# Side-chain changes in a minibinder against a GIY-YIG domain protein

The site on this Acetobacterium GIY-YIG domain-containing protein posed a problem of mixed chemistry. Its helices and loops placed aromatic and aliphatic side chains beside charged groups, threonines and open backbone. A binder had to cover nonpolar surface while leaving the polar groups either a partner or access to water.

Target sequence: MKKSEAKKEIIAAYKEKKSVGGVYIIRNITSGKIFIDTTPNMQGMINRFEFSQKTKTPFTIKFQNEWQNEKDDAFEIEILEELEMGVDQTKKSFKEDLETLKNLWEEKFSGNKFY

Starting minibinder, 94 residues: SSERERYERRIRRLIERLRPLISDEIIEILEDAFDDVVDAVEDGDEDELEDAYNFQKFVFEKYYYEREDKESKILLEELVKAQTEFIEFLIALQ

Backbone model:
């Protein structure tokens, strides 16, 4: 198999993981800072969080110093709301719905310190 | 610098230990993903960096969970950690 075909397959797999998305929150329980974001694939996001904890690498590079701080021994994740992609819905439209949902949730946490 | 060389030697050692256990094709994919993150750091583009880092994480996750043998799993964990520490070192130099 050509090298370019295998790379195309993993890129395609990266882009295809969509069925139930939503909004989630990650909390640094030491600092109280929060990160709220969307995913088109909630199970994929959970898997990524678990892998990040296992490997001791940050879930997002935005956490950099705080994830790897030995004093910062717990980040917690919670699903805030799930959203199913509609049968005929485009990926662009679904992403827009997710962003709208994220904005509503962020307002509920406006008293918190954000990443 | 000598510190940069220490990071690079650790990464090379882990790659060489993986080579008999996983295909050269997978190793190249892992190395390409890592190179893209390094390029993004040097470019100074935060969106490019986030995208490249997310893809690198996905690639490691995929191949990690496809393995059944403990040795390759441990080495993949050590490799992604080593590469991420190097990436963070490079970010700090910016």
């Amino acid at each position: 198999m050509k090298k370019s075909e295998a790379k195309k397959e993993i890129i395609a797999a990266y882009k295809e993981k969509k069925s139930v998305g939503g909004v989630y929150i990650i909390r640094n329980i030491t600092s109280g800072k929060i990160f709220i974001d969307t995913t088109p694939n909630m199970q994929g996001m959970i898997n990524r969080f678990e892998f990040s904890q296992k490997t001791k690498t940050p879930f997002t590079i935005k956490f950099q110093n705080e994830w790897q701080n030995e004093k910062d021994d717990a980040f917690e994740i919670e699903i805030l709301e799930e959203l199913e992609m509609g049968v005929d819905q485009t990926k662009k439209s679904f992403k827009e719905d997710l962003e709208t949902l994220k904005n509503l949730w962020e307002e509920k946490f406006s008293g918190n310190k954000f990443y | 610098s000598s510190e940069r060389e220490r990071y690079e030697r650790r990464i090379r050692r882990l790659i060489e230990r993986l080579r008999p256990l996983i295909s050269d094709e997978i190793i190249e994919i892992l190395e390409d993903a890592f190179d893209d993150v390094v390029d993004a750091v040097e470019d100074g583009d935060e969106d490019e960096l986030e995208d490249a880092y997310n893809f690198q994480k996905f690639v490691f996750e995929k191949y990690y969970y496809e393995r059944e043998d403990k040795e390759s799993k441990i080495l993949l964990e050590e490799l992604v950690k080593a590469q991420t520490e190097f990436i963070e070192f490079l970010i700090a130099l910016q």

All structures and binding outcomes here were computed, and none was measured in an assay. In each trial, a script made changes to the template, meaning the best binder up to that point, and the result was compared with that template.

## Trial 1: Tyr53Arg and Phe58Tyr

Tyr53Arg and Phe58Tyr, both in binder helix 3, gave a large predicted loss. In the template, Tyr53 hydrogen-bonded to the backbone of target Pro58 and lay against target Pro58, Thr60 and Ile61. Binder Phe58 touched target Ile10, Ala13 and Tyr14. The variant could not be placed reliably on the target, so its contacts were unknown.

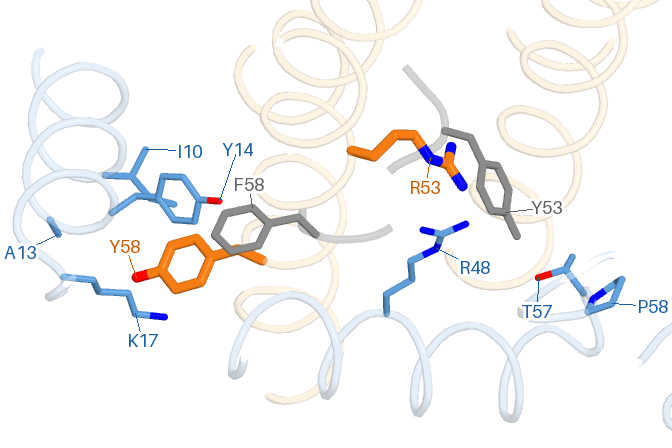
Tyr53Arg and Phe58Tyr, with old side chains in gray, new ones in orange and target residues, including Ile10, Tyr14 and Pro58, in blue. These views use one predicted model apiece and draw its polar contacts as dashes; some don't hold up in repeat predictions, and the text doesn't count them.

## Trial 2: Phe55Arg, Phe58Tyr and Glu85Lys

Predicted binding was about the same with Phe55Arg, Phe58Tyr and Glu85Lys. Both phenylalanines had rested on the target patch around Tyr14, whereas none of the new residues held a lasting contact. That patch therefore seemed dispensable, and the tolerance of Phe58Tyr here pointed to Tyr53Arg as the likelier problem in trial 1.

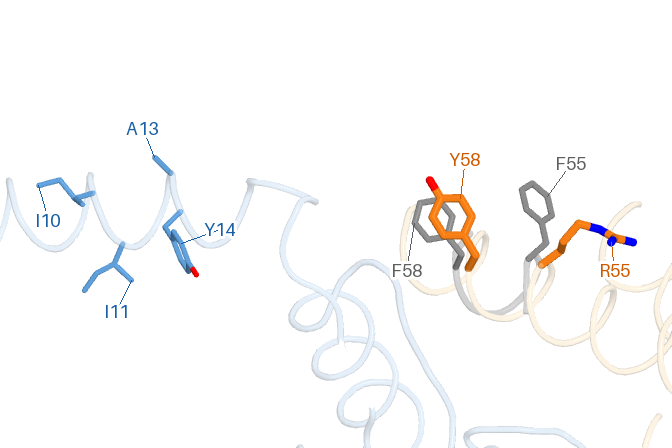
Phe55Arg and Phe58Tyr with target Ile10, Ile11, Ala13 and Tyr14.

## Trial 3: Phe58Met, Tyr63Thr and Glu77His

Phe58Met, Tyr63Thr and Glu77His left the prediction essentially level. The binder sat differently, with its Met58 against target Thr57 and Pro58. Binder position 63 gave up target Ile10, and position 77 gave up target Lys54 and Thr55. The new arrangement may have made up for these contacts, but it was not adopted.

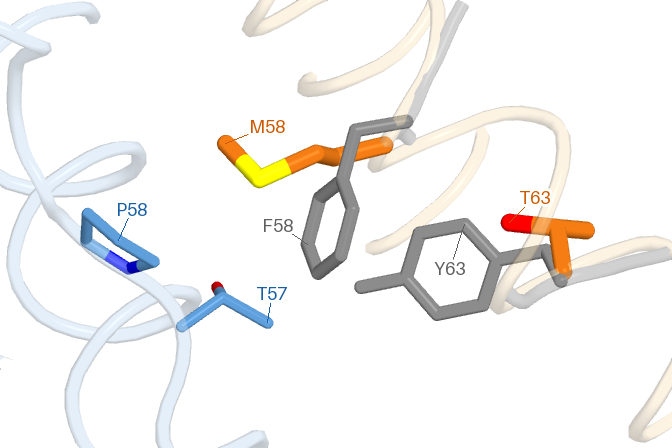
Phe58Met and Tyr63Thr with target Thr57 and Pro58, the old binder overlaid on the new pose.

## Trial 4: Asn54Tyr, Glu61Arg and Tyr64Phe

A large predicted loss followed Asn54Tyr, Glu61Arg and Tyr64Phe in helix 3. Binder Asn54 had hydrogen-bonded to target Arg48, while Glu61 and Tyr64 had both touched target Phe51. In the altered pose, Tyr54 met target Ile61 and the other new residues had no stable partner. Placing arginine near target Arg48 may have been unfavorable, though that change was not isolated.

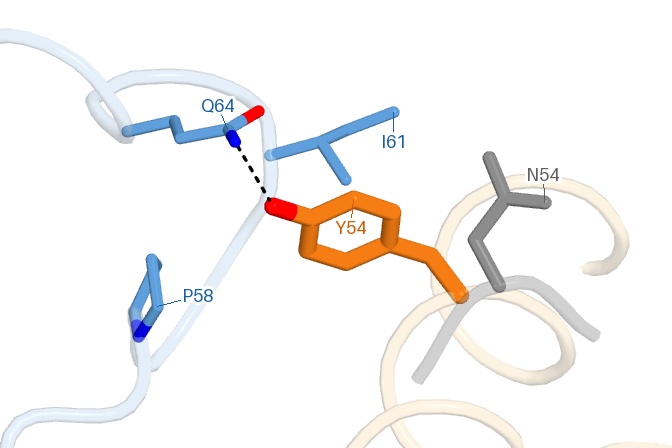
Asn54Tyr with target Pro58, Ile61 and Gln64, the old binder overlaid on the new pose.

## Trial 5: Asn54Thr, Lys57Trp and Glu77Thr

Asn54Thr, Lys57Trp and Glu77Thr produced a predicted loss. Binder Lys57 had hydrogen-bonded to target Ser52, Thr57 and the Pro58 backbone. Tryptophan still covered target Arg48 and Phe51 but made none of those bonds. Thr54 lacked the bond to target Arg48, and Thr77 stayed on target Thr55. Binder Tyr53 also came away from target Pro58, suggesting a poorer fit along that loop.

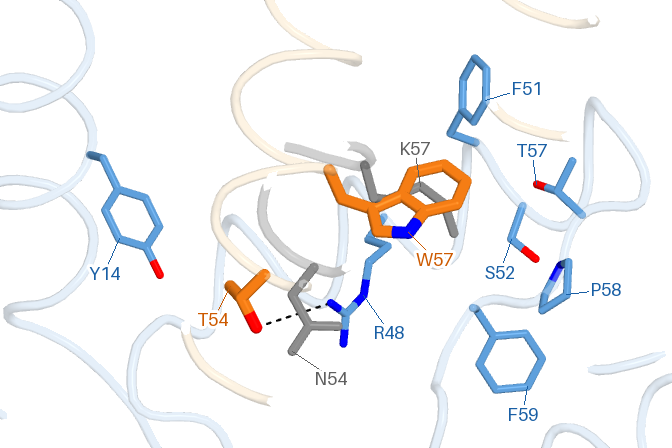
Lys57Trp and Asn54Thr with target residues including Tyr14, Arg48, Phe51 and Thr57.

## Trial 6: Tyr53Leu and Phe58His

Pairing Tyr53Leu with Phe58His led to a large predicted loss. No dependable pose emerged. Leucine is hydrophobic but lacks the ring and hydroxyl of tyrosine, so its side chain could not have kept the bond to the backbone of target Pro58. This was a plausible cause, although the histidine may have contributed.

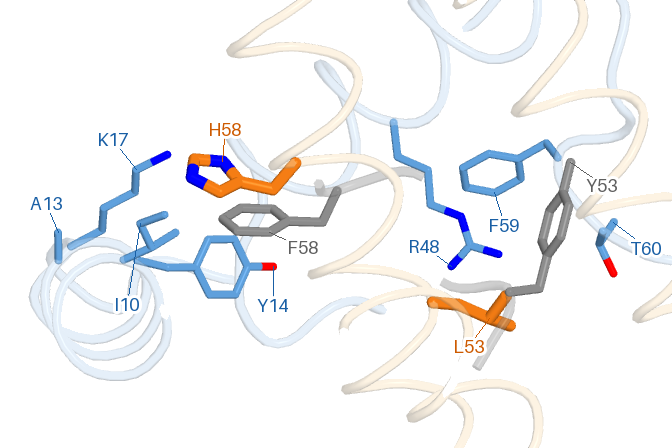
Tyr53Leu and Phe58His with target residues including Ile10, Tyr14, Phe59 and Thr60.

## Trial 7: Glu50Tyr and Tyr63Gln

Glu50Tyr and Tyr63Gln made no appreciable difference to predicted binding. Binder Glu50 had formed a salt bridge with target Lys62. Tyrosine instead leaned on that lysine and hydrogen-bonded to target Asp37, apparently a fair exchange. Binder Gln63 only grazed target Ile10. The starting design remained the template.

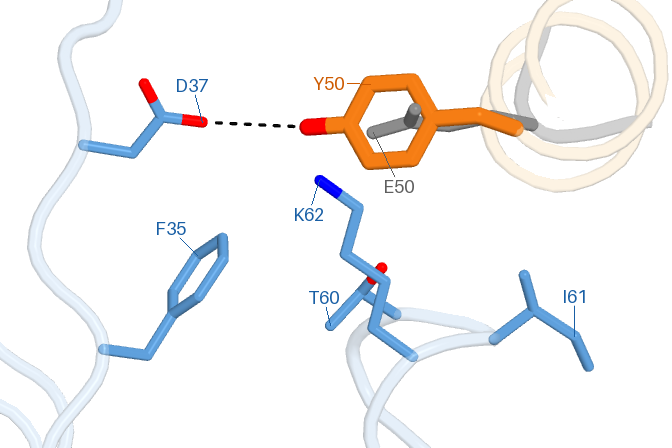
Glu50Tyr with target Phe35, Asp37, Thr60, Ile61 and Lys62.

## Trial 8: Glu50Met and Glu77Ala

With Glu50Met and Glu77Ala, the predicted loss was large. The complex was too uncertain to read. Methionine removed the charge that had paired with target Lys62, and alanine removed most of a helix 4 side chain that had lain against target Lys54 and Thr55. Either could have mattered.

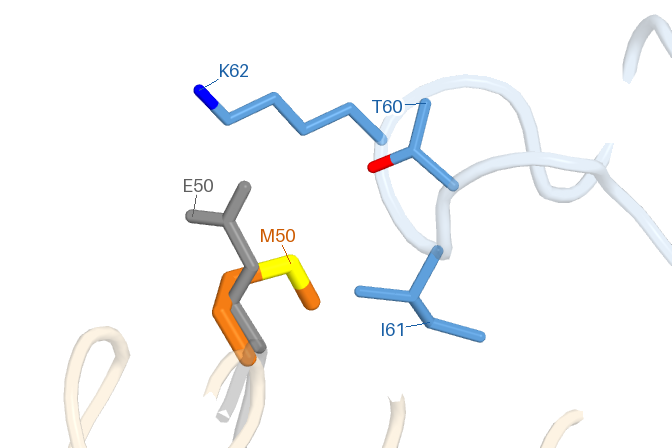
Glu50Met with target Thr60, Ile61 and Lys62, the variant overlaid on the earlier pose.

## Trial 9: Val80Leu and Glu88Phe

Val80Leu and Glu88Phe, both in helix 4, gave a predicted gain. Binder Glu88 had touched target Gln64 and hydrogen-bonded to target Gln68. Phenylalanine gave up that bond but spread across target Pro58, Ile61, Gln64, Trp67 and Gln68. The longer Leu80 reached target Thr57 as well as Thr55. Better burial of nonpolar surface probably helped, though the credit could not be divided. This variant became the template.

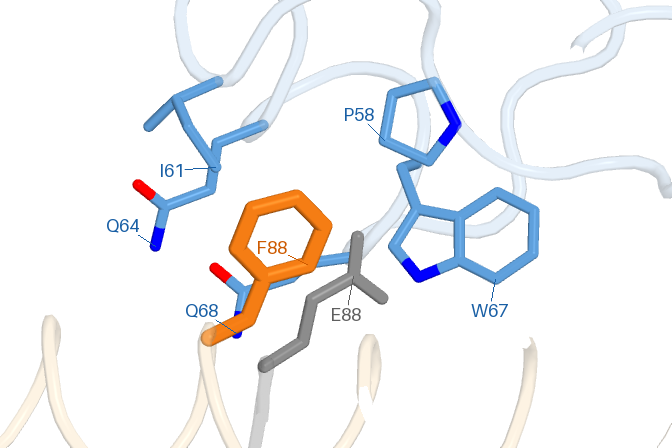
Glu88Phe with target Pro58, Ile61, Gln64, Trp67 and Gln68.

## Trial 10: Glu25Met and Glu50Met

Glu25Met in helix 2 and Glu50Met in helix 3 brought a large predicted loss. Binder Glu50 had bonded to target Thr60 and Lys62. In a shifted pose, Met50 lay on target Gly44 and Arg48, Met25 met target Ala6, and binder Tyr53 left target Pro58. A polar group at position 50 may have helped keep helix 3 aligned with the loop.

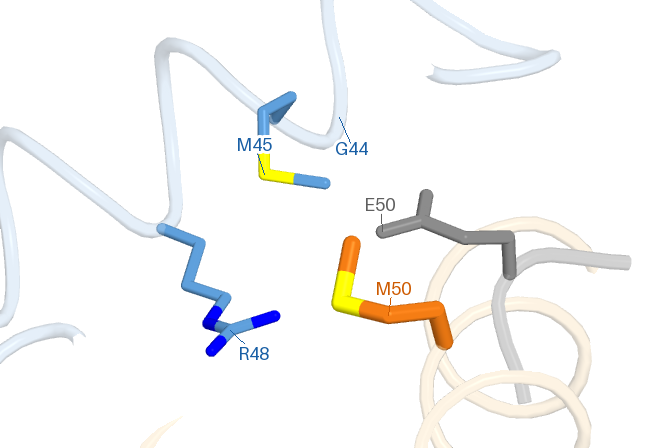
Glu50Met with target Gly44, Met45 and Arg48, the old binder overlaid on the new pose.

## Trial 11: Tyr53Gln and Tyr65Ala

The result of Tyr53Gln and Tyr65Ala was a large predicted loss. Gln53 merely brushed the target loop, without the backbone bond to target Pro58, and Ala65 no longer reached target Phe51. Binder Glu50 also lost its partners and sat near the like-charged target Asp37. Removing both rings seemed to loosen helix 3.

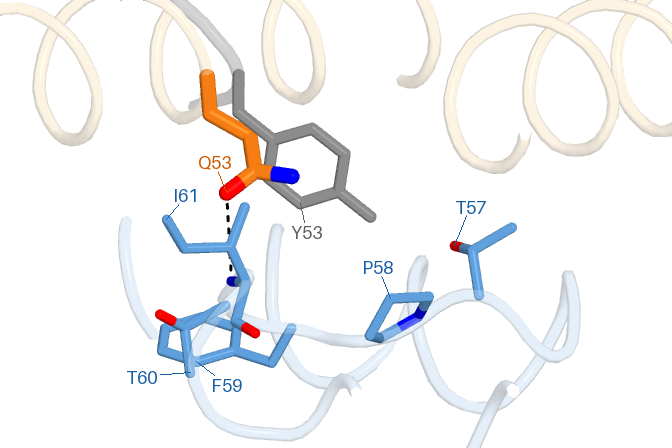
Tyr53Gln with the target loop from Thr57 to Ile61.

## Trial 12: Phe58Ala and Thr84Ile

Phe58Ala and Thr84Ile yielded a predicted gain. In helix 4, Ile84 kept threonine's contacts with target Pro58 and Trp67 and added target Thr57, while binder Leu80 reached target Phe51. Ala58 abandoned target Ile10, Tyr14 and Lys17, and salt bridges to target Lys3 and Lys7 disappeared. Nonpolar packing by the loop appeared to matter more than the target's N-terminal region. Both changes were carried forward.

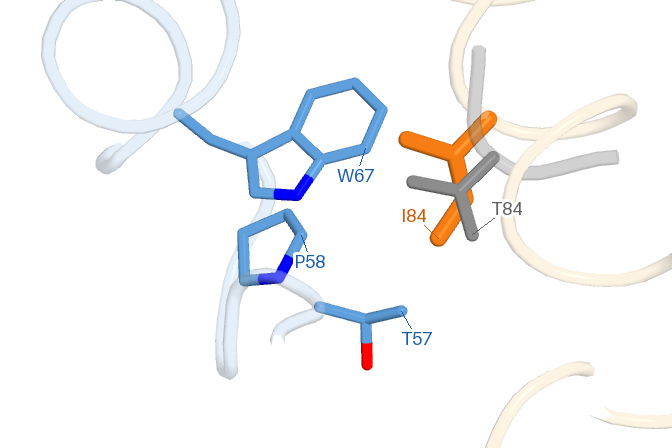
Thr84Ile with target Thr57, Pro58 and Trp67.

## Trial 13: Tyr53Met, Lys57Leu and Glu85Asn

Together, Tyr53Met, Lys57Leu and Glu85Asn gave a predicted loss. The binder shifted, taking Met53 from the loop to target Arg48. Leu57 lay on target Asn47, Arg48 and Phe51 without lysine's hydrogen bonds, and Asn85 lost glutamate's contact with target Trp67. Losing the bonds from positions 53 and 57 at once may have let the helix slide.

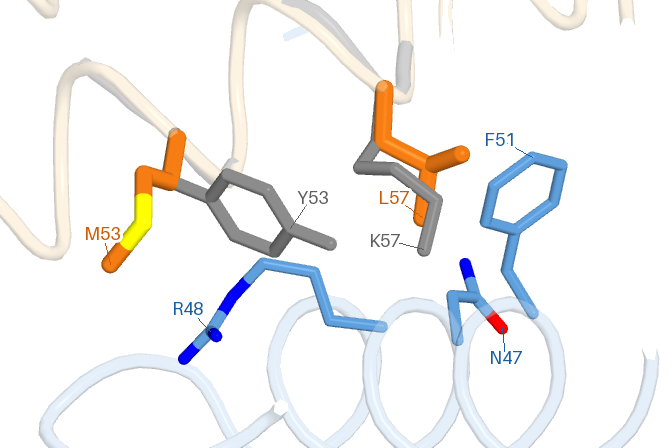
Lys57Leu and Tyr53Met with target Asn47, Arg48 and Phe51, the old binder overlaid on the new pose.

## Trial 14: Phe60Val and Lys81Arg

Phe60Val and Lys81Arg were roughly neutral in the prediction. The smaller Val60 still touched target Phe51, and Arg81 bonded to the backbone of target Thr55, which lysine had only skimmed. Binder Glu50 lost its salt bridge and Leu80 left target Phe51, perhaps cancelling any benefit. Neither change was kept.

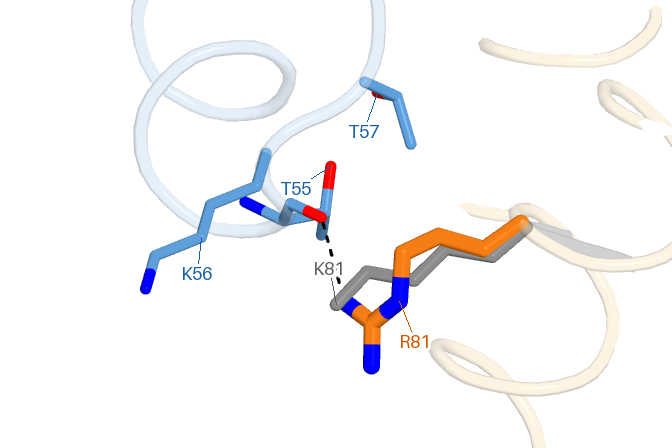
Lys81Arg with target Thr55, Lys56 and Thr57, the old binder overlaid on the new pose.

## Trial 15: Asn54Gln, Val59Met and Tyr64Phe

A predicted gain followed Asn54Gln, Val59Met and Tyr64Phe in helix 3. In this template, Asn54 simply rested on target Arg48. Glutamine, one methylene longer, hydrogen-bonded to that arginine and to the backbone of target Phe59. Binder position 59 had no persistent contact before or after, and Phe64 stayed on target Phe51 and Lys54. Gln54 offered the clearest explanation but was not tested alone. All three changes entered the template.

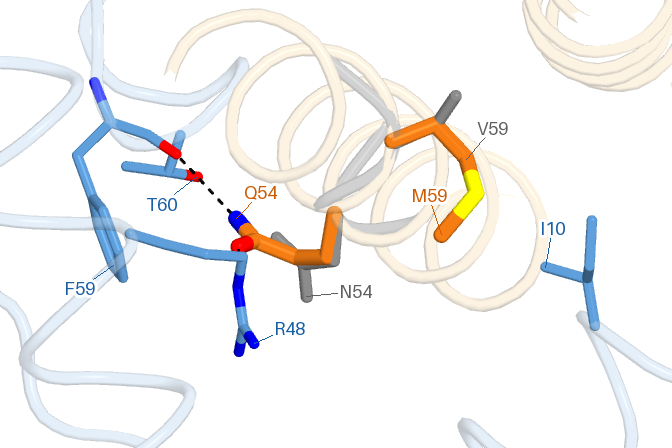
Asn54Gln and Val59Met with target Ile10, Arg48, Phe59 and Thr60, the old binder overlaid on the new pose.

## Trial 16: Lys57Met and Glu77Phe

Lys57Met and Glu77Phe resulted in a large predicted loss. Met57 lay against target Arg48, Phe51 and Ser52 but lacked lysine's hydrogen bonds. Phe77 remained on target Thr55, yet further along helix 4, Lys81 parted from target Thr55 and Thr57, and Glu85 from target Trp67. The cost could have come from the missing amine, a disturbed helix 4, or both.

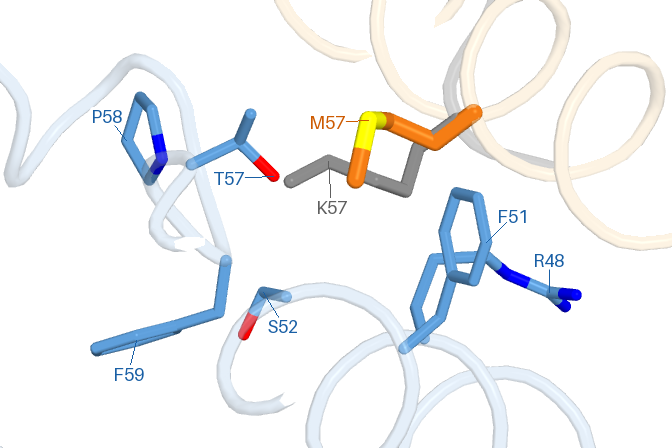
Lys57Met with target residues including Arg48, Phe51, Ser52 and Thr57.

## Trial 17: Phe55Pro, Ala58Phe and Ile87Lys

Combining Phe55Pro, Ala58Phe and Ile87Lys gave a large predicted loss. The old residues had little or no contact with the target, and the variant had no trustworthy pose, so contacts did not explain it. Proline lacks a backbone amide hydrogen and may have disrupted helix 3.

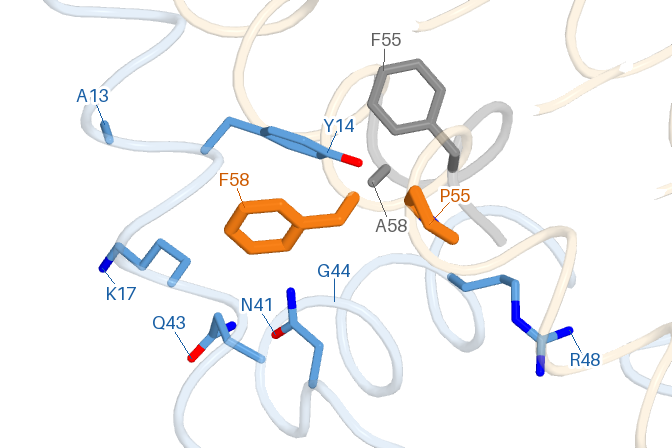
Ala58Phe and Phe55Pro with target residues including Tyr14, Lys17, Gly44 and Arg48.

## Trial 18: Phe55Glu and Lys57Leu

Predicted binding held about steady with Phe55Glu and Lys57Leu, and the template was retained. Binder position 55 stayed clear of the target. Leu57 lost lysine's hydrogen bonds and instead touched target Phe59. Those bonds thus appeared dispensable here, perhaps because binder Tyr53 and Gln54, both absent in trial 13, could hold the loop.

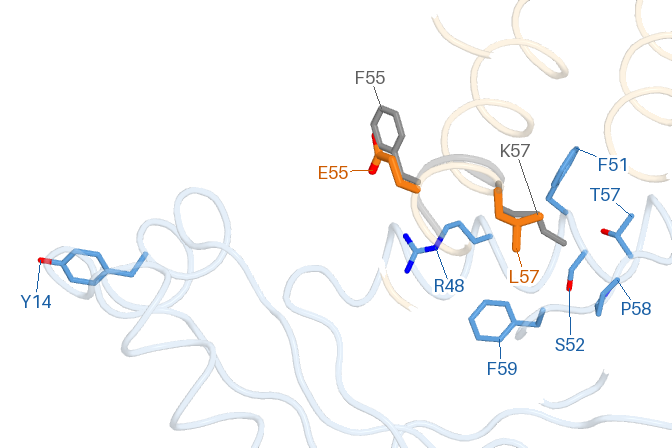
Lys57Leu and Phe55Glu with target residues including Tyr14, Arg48, Phe51 and Phe59.

## Trial 19: Glu50Leu, Phe55Ser and Ile87Val

Glu50Leu, Phe55Ser and Ile87Val produced a large predicted loss. The variant's placement was unresolved. Of the replaced residues, only Glu50 had made a firm contact, a hydrogen bond to target Thr60. Leucine could not supply it, which may have outweighed any relief of repulsion from target Asp37.

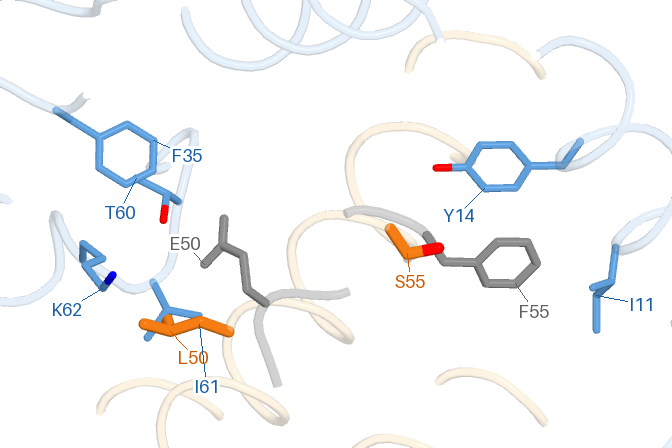
Glu50Leu and Phe55Ser with target residues including Tyr14, Thr60 and Lys62, the variant overlaid on the earlier pose.

## The final design and what the predictions favored

The best design came from trial 15 and showed a large predicted gain over the start, with a confidently modelled interface. It carried Asn54Gln, Phe58Ala, Val59Met, Tyr64Phe, Val80Leu, Thr84Ile and Glu88Phe.

Final sequence: SSERERYERRIRRLIERLRPLISDEIIEILEDAFDDVVDAVEDGDEDELEDAYQFQKAMFEKYFYEREDKESKILLEELLKAQIEFIFFLIALQ

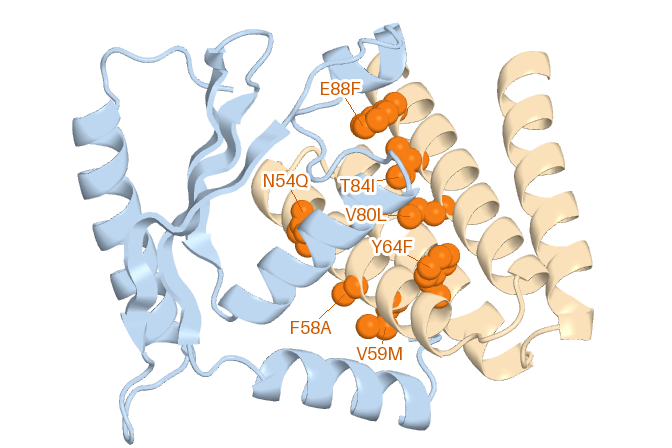
The final complex, with the target in pale blue, the binder in pale orange and side chains that differ from the start as orange spheres.

The predictions favored a binder whose helices 3 and 4 converged on the target loop from Thr57 to Ile61. On helix 4, that meant substantial nonpolar side chains: Leu80 by target Phe51 and Thr57, and Ile84 and Phe88 over target Pro58 and Trp67.

On helix 3, they favored hydrogen-bonding groups with enough reach: Tyr53 to the backbone of target Pro58, Gln54 to target Arg48 and the Phe59 backbone, and glutamate at position 50, where tyrosine was also tolerated. Binder Lys57 added bonds to the loop, though leucine served in one setting. Binder Phe60, Glu61, Phe64 and Tyr65 surrounded target Phe51, while contacts with the target's N-terminal region appeared expendable.

Because changes always came in groups, the cautions remained inferences. The predictions argued against replacing binder Tyr53, putting methionine or leucine at position 50 and, on thinner evidence, introducing arginine at position 61 or proline within helix 3.